The surface this binder covers is a patch of helices and loops where aromatic and aliphatic side chains mix with histidines and acidic residues. It belongs to a DinB-like protein (family PF04978) from Streptomycetaceae, and the binder is a 65-residue miniprotein.

Target sequence: MAVTEKLSDITPSHEVKALLGVLHGQRRHVVDILDGLDAQDLRRPVLPSGWHCLGLVQHLTLDVERFWFRAVVAGDQQVIRGLTSDDEAWKVSPEVAAVDVLDRYRQEAAFADDVITATPADAALAWWPHDVFGEPHLHTLRDVLLHVITETACHAGHLDAARELIDGRRWLVLT

Starting binder: QVPPTRLLRILVQFLAFYASAKEARRLAKKAYKKHFDDNGKEFSQEGFDAFFRDIGFGYPKLRGQ

Modelled complex:
């Protein structure tokens, strides 16, 4: 029934809209908690594990949004071929501007939304990295959305803690 | 030692959400061995232990610089 429909002909279900709405909230949180930090503070590691905010955003861009939606859900062969790279997303090259890292996150999220809104919630994934991951742990867009929401929310909490360590600003004001 | 690919790092981070630490280690070791085998390199238990330790929470450990 829905198998023969073109991606451009699919109207997002209420379920997809609801899940996407939650994801939008978490992505908004990621961006908003960093507002007002300068480029130096965005690169400042404040936890013993050594990551910094900008690296976390690049990780969300490349390892979360691009990987799950472009490679796994959509089967984008150019993205899949790049997964053999040894580049570490958490490390931002010194010559890359902080604003570009944030802009790339926004752009990748917008590309992901095009994939999400064109795909039924129960659609099978176009690609799964069997050679590395083994048998699929996730099976549908719904499963991927739930995972990406979970990981993005977790990392938003990491950024909340890092922001407080940098300059005392908090997301929640319940103290 | 052979650097891990982006895909191998993504696997380990994904497993942290869905598998026990023991099962995550078992699956990560299997993928790590395959990565070395596919590149014609010798597997090193010490190399895997360092890799898994260094990315067990998705970050390298940077103590004291």

Every structure and binding outcome here is a prediction from a modelled interface, not a measurement. Each variant is compared with its parent, the best design so far.

Binder Arg6, in the first helix, rests against target Leu62 and Leu83, forms a salt bridge with Asp63, and shares a backbone hydrogen bond with Ser85. What happens to binding with Arg6→Lys? Predicted binding falls sharply, so arginine stays. The variant cannot be placed reliably, leaving its contacts unknown. Since lysine is also positive, charge alone seems insufficient here.

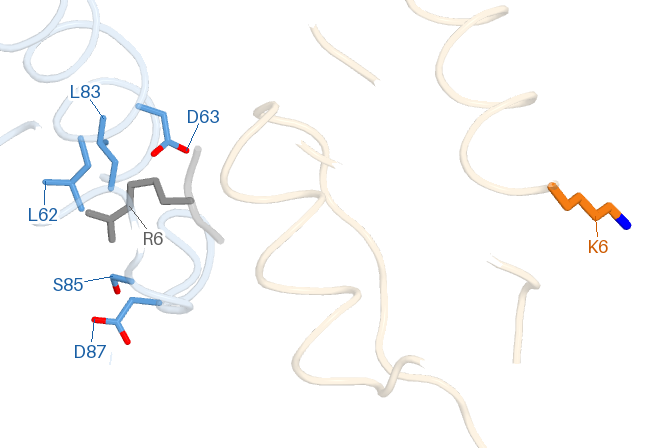
Arg6→Lys laid onto the parent's pose, with the old side chain gray, the new one orange, and target Leu62, Asp63, Leu83, Ser85 and Asp87 blue. Each close-up shows one of several predicted models, with close polar atoms joined by dashes; the text goes by what most predictions agree on, which may be fewer bonds.

Binder Lys34, in the second helix, lies against target Asp131. Does Lys34→Arg raise binding? It doesn't; predicted binding is about flat, and the parent is kept. Arginine only grazes Asp131, but it preserves a positive charge near that acid, which may be enough.

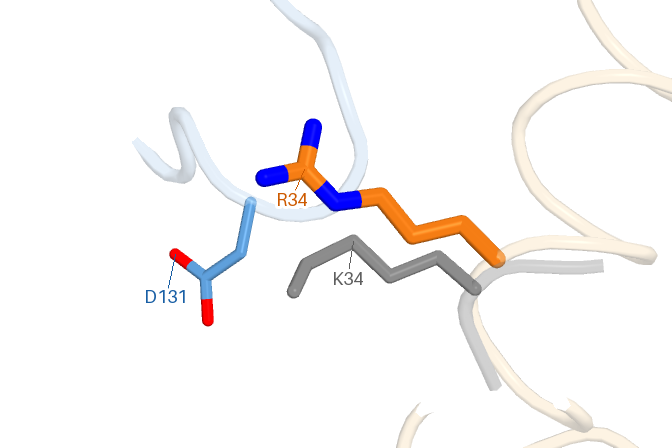
Lys34→Arg beside target Asp131.

Binder Leu11, in the first helix, touches target Val132 and Phe133. Does binding go down after Leu11→Tyr? No, it is predicted to go up, and this variant becomes the parent. Tyrosine keeps both contacts and also reaches target His137, making a hydrogen bond to it. The broad ring probably suits this hydrophobic patch, and the hydroxyl may help at its polar edge.

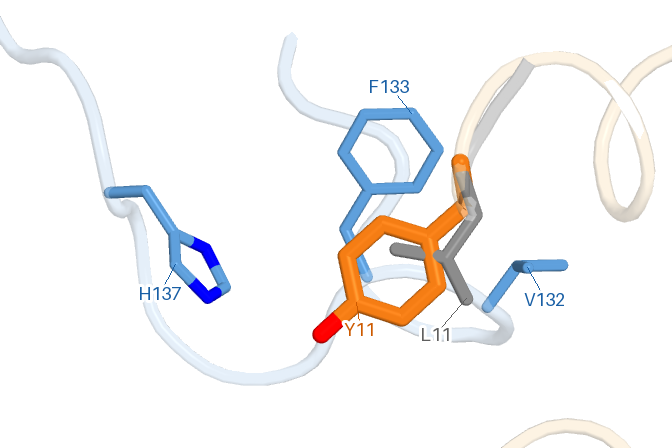
Leu11→Tyr with target Val132, Phe133 and His137.

Binder Gly64 sits in the C-terminal loop without a lasting target contact. Would Gly64→Asn be an upgrade? No, the prediction is more of a wash, and glycine stays. Asparagine finds no steady partner either, which likely explains the indifference.

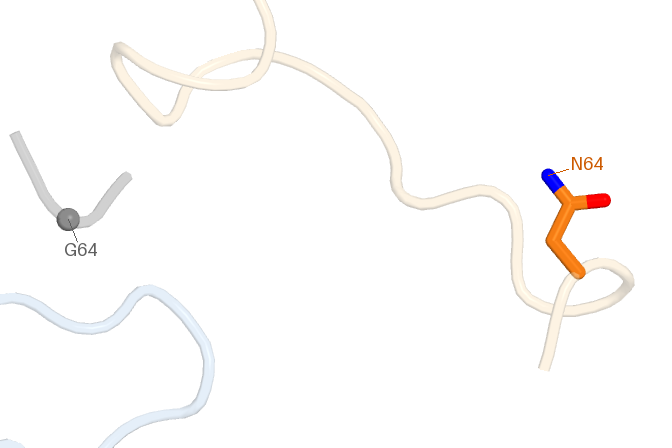
Gly64→Asn, with the parent laid onto the new pose and no target residue near enough to draw.

Binder Leu7, in the first helix, nestles among target Phe67, Leu83, Pro129, Val132 and Phe133, with a backbone hydrogen bond to Leu83. What does Leu7→Arg do to binding? Computed binding drops steeply, so leucine is retained. Arginine touches target Leu83, Trp127 and Val132 and pairs with Asp131, while binder Arg6 loses its backbone bond to target Ser85. A new salt bridge apparently cannot repay the loss of a snug hydrophobic fit.

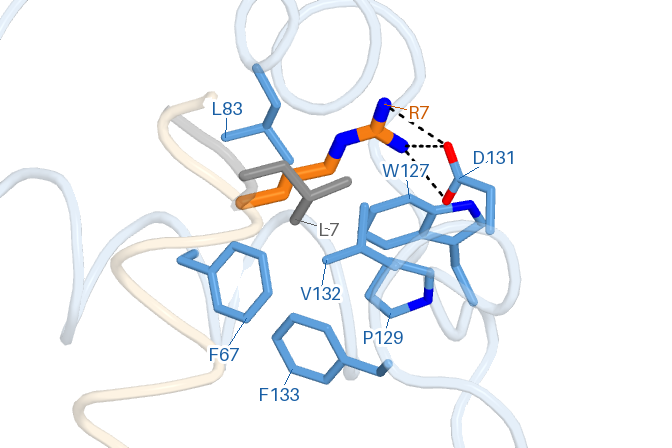
Leu7→Arg among target Phe67, Leu83, Trp127, Pro129, Asp131, Val132 and Phe133.

Binder Tyr11 touches target Val132 and Phe133 and hydrogen-bonds to His137. Does Tyr11→Ile raise binding? It doesn't; it lowers predicted binding, and tyrosine stays. Isoleucine contacts target Pro129 and Phe133 but gives up Val132 and His137. A short, branched side chain probably cannot span the patch as the ring does.

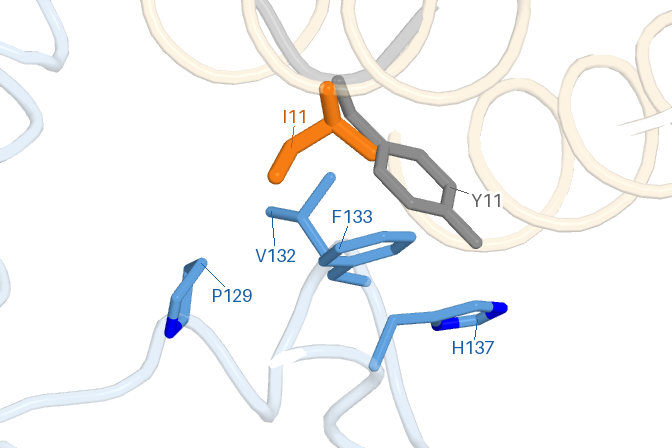
Tyr11→Ile with target Pro129, Val132, Phe133 and His137.

Binder Phe17, further along the first helix, covers target His147, Thr150, Glu151 and Cys154. Does binding go down with Phe17→Pro? Yes, it is predicted to go far down, and the substitution is dropped. Proline holds none of those contacts. Lacking a backbone amide hydrogen, it may also disturb the helix, though this variant cannot separate the two effects.

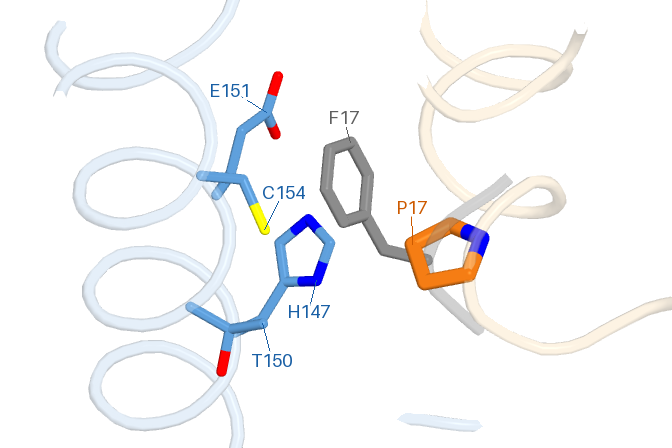
Phe17→Pro with target His147, Thr150, Glu151 and Cys154.

Binder Pro3, in the N-terminal loop, leans on target Asp86. Would swapping in Pro3→Arg be an upgrade? Yes, a predicted upgrade, and it joins Tyr11 in the new parent. Arginine keeps that contact and adds salt bridges to target Asp86 and Glu88. A long, positive side chain plausibly complements this acidic loop.

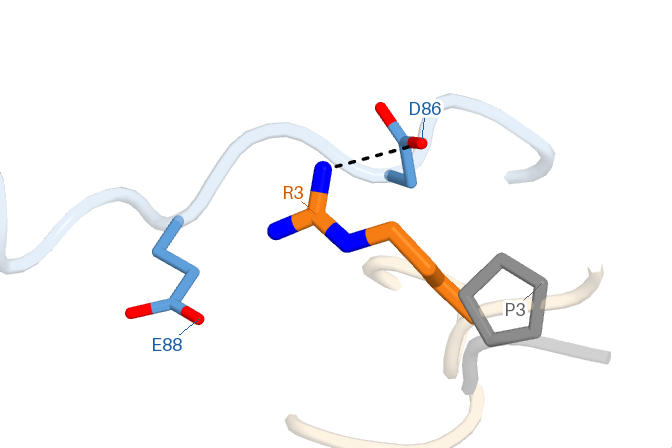
Pro3→Arg with target Asp86 and Glu88.

The binder's own Leu62, in its C-terminal loop, has no regular contact with the target. What happens with Leu62→Met? Predicted binding stays about level, and the parent is unchanged. Methionine is equally unengaged, so the interface probably has little opportunity to sense the exchange.

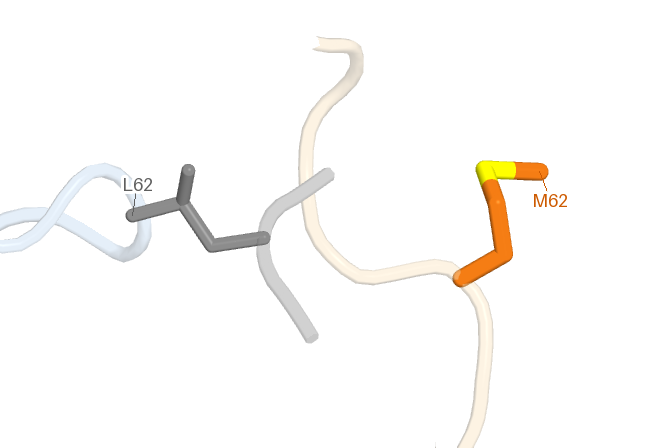
Binder Leu62→Met, with the parent laid onto the new pose and no target residue within drawing range.

Binder Ile10, in the first helix, presses against target Asp63 and Phe67. Does Ile10→Leu raise binding? No, it lowers computed binding, so isoleucine remains. Leucine touches the same residues, and the contacts do not clearly explain the loss. The different branching of the two isomers may matter to the fit.

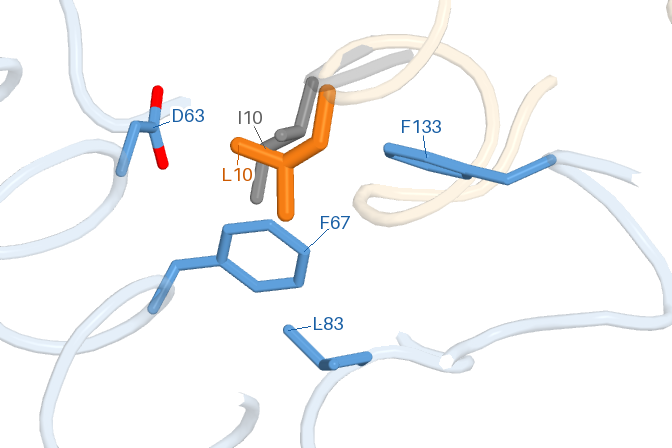
Ile10→Leu with target Asp63, Phe67, Leu83 and Phe133.

In the parent carrying Arg3, binder Tyr11 touches target Val132 and Phe133 but no longer His137. Does binding go down with Tyr11→Ile in this setting? Yes, the predicted fall is large, and tyrosine is kept. Isoleucine again trades target Val132 for Pro129, and binder Leu7 loses contact with target Phe133. This suggests that tyrosine's value lies at least partly in its ring, beyond any hydrogen bond.

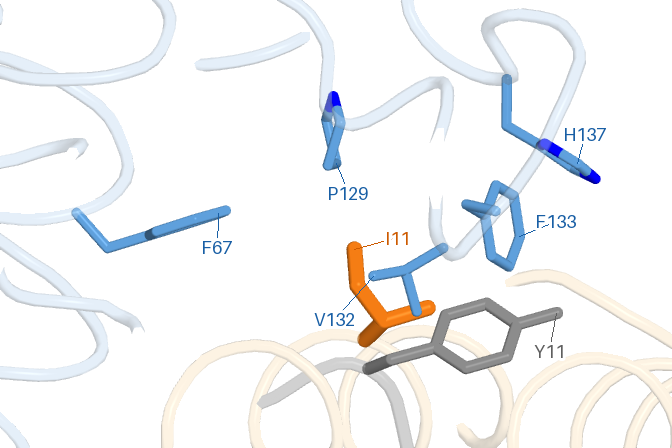
Tyr11→Ile with target Phe67, Pro129, Val132, Phe133 and His137.

Binder Leu8, in the first helix, only brushes target Val132. Would Leu8→Phe be an upgrade? No, it is a large predicted downgrade, and leucine stays. Phenylalanine brushes the same residue, while binder Gln13 loses a hydrogen bond to target Trp90. The local contacts do not explain so large a loss; the ring might disturb the binder's own packing.

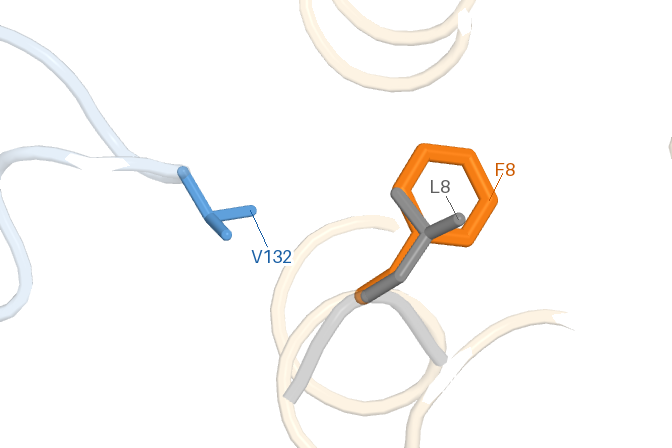
Leu8→Phe near target Val132.

Binder Phe14, in the first helix, sits among target Trp68, Phe133, His137, Leu138 and His147. What happens to binding with Phe14→Asp? It stays roughly put in the prediction, and the parent keeps phenylalanine. Aspartate hydrogen-bonds to target His137 and His147, although it lies near the like-charged Glu151. The bonds to the histidines may make up for the lost hydrophobic packing.

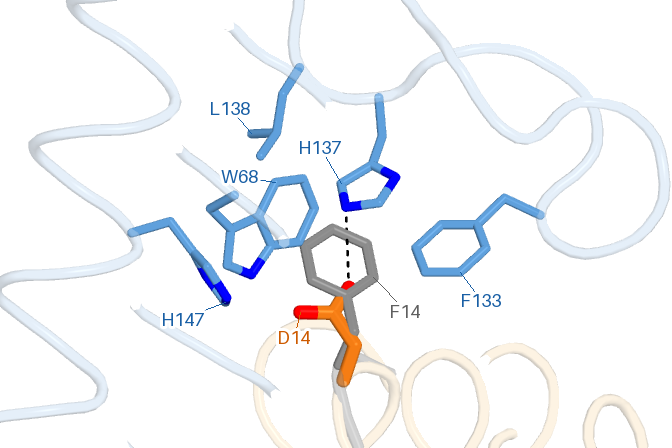
Phe14→Asp among target Trp68, Phe133, His137, Leu138 and His147.

Binder Arg6 now touches target Leu83, bonds through its backbone to Ser85, and forms a salt bridge with Asp87. Does Arg6→Ala raise binding? It doesn't; predicted binding declines, and arginine stays. Only the backbone bond survives, and binder Arg3 and Arg9 lose salt bridges to target Asp86 and Glu88, respectively. Since lysine also fares poorly, arginine's reach and broad guanidinium group probably matter.

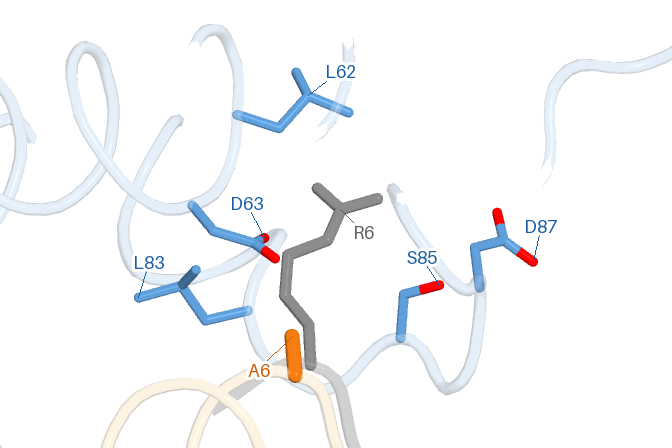
Arg6→Ala with target Leu62, Asp63, Leu83, Ser85 and Asp87.

Binder Lys34 makes only glancing contact with target Asp131 in this parent. Does binding go down after Lys34→Thr? Yes, computed binding goes down a long way, so lysine is retained. Threonine has no steady target partner, and binder Phe14 loses contact with target Phe133. Arginine is tolerated here, suggesting that a long, positive side chain helps even without close packing.

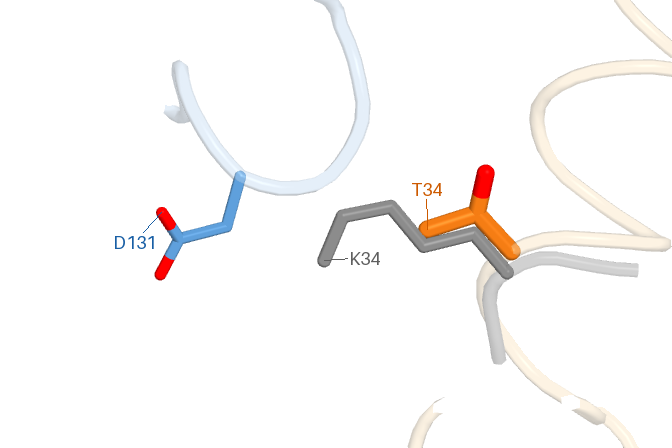
Lys34→Thr near target Asp131.

Binder Phe57, in the third helix, makes no sustained contact with the target. Would Phe57→Lys be an upgrade? Yes, it is a predicted upgrade and is carried forward. Lys57 rests against target Ser49 and makes backbone-mediated hydrogen bonds with Ser49 and Trp51. Binder Tyr59 also gains a hydrogen bond to target His59 and contact with Trp90, while binder Gln13 bonds to target Asp63. The benefit probably comes from bringing more of the binder into the interface.

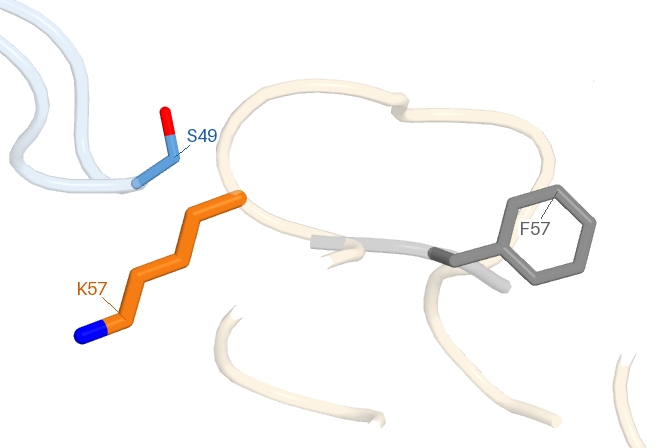
Phe57→Lys beside target Ser49, with the parent laid onto the new pose.

The best design overall carries Pro3→Arg + Leu11→Tyr + Phe57→Lys. It is predicted to bind far better than the start, and its interface is modelled with confidence.

Final binder: QVRPTRLLRIYVQFLAFYASAKEARRLAKKAYKKHFDDNGKEFSQEGFDAFFRDIGKGYPKLRGQ

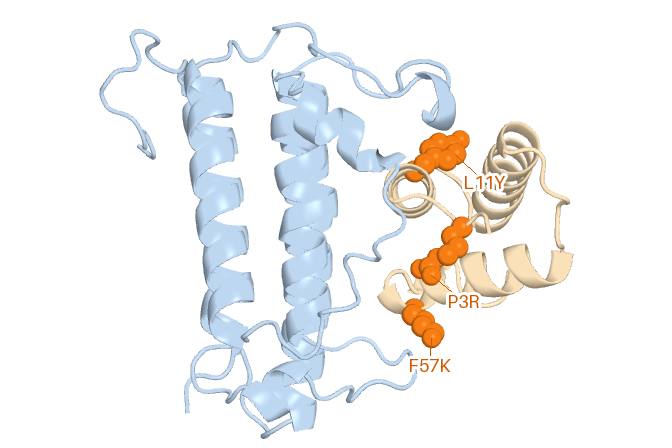
The final complex, with the target pale blue, the binder pale orange, and side chains that differ from the start as orange spheres.

Against this target, the predictions favor a binder whose first helix carries most of the interface. That means leucine at position 7 in the hydrophobic pocket, isoleucine at 10, tyrosine at 11 against target Val132 and Phe133, and phenylalanine at 17. Position 14 accepts either an aromatic ring or an aspartate that bonds to the target's histidines. Around this core, they favor arginines at binder positions 3 and 6 by the target's acidic loop, lysine or arginine at 34 near target Asp131, and lysine at 57 beside target Ser49.

The predictions disfavor arginine in the pocket at binder position 7, proline at 17, isoleucine at 11, and short neutral side chains at 6 or 34. Even mild-looking substitutions such as Arg6→Lys, Leu8→Phe and Ile10→Leu cost predicted binding, whereas those tried at binder positions 62 and 64 make little difference.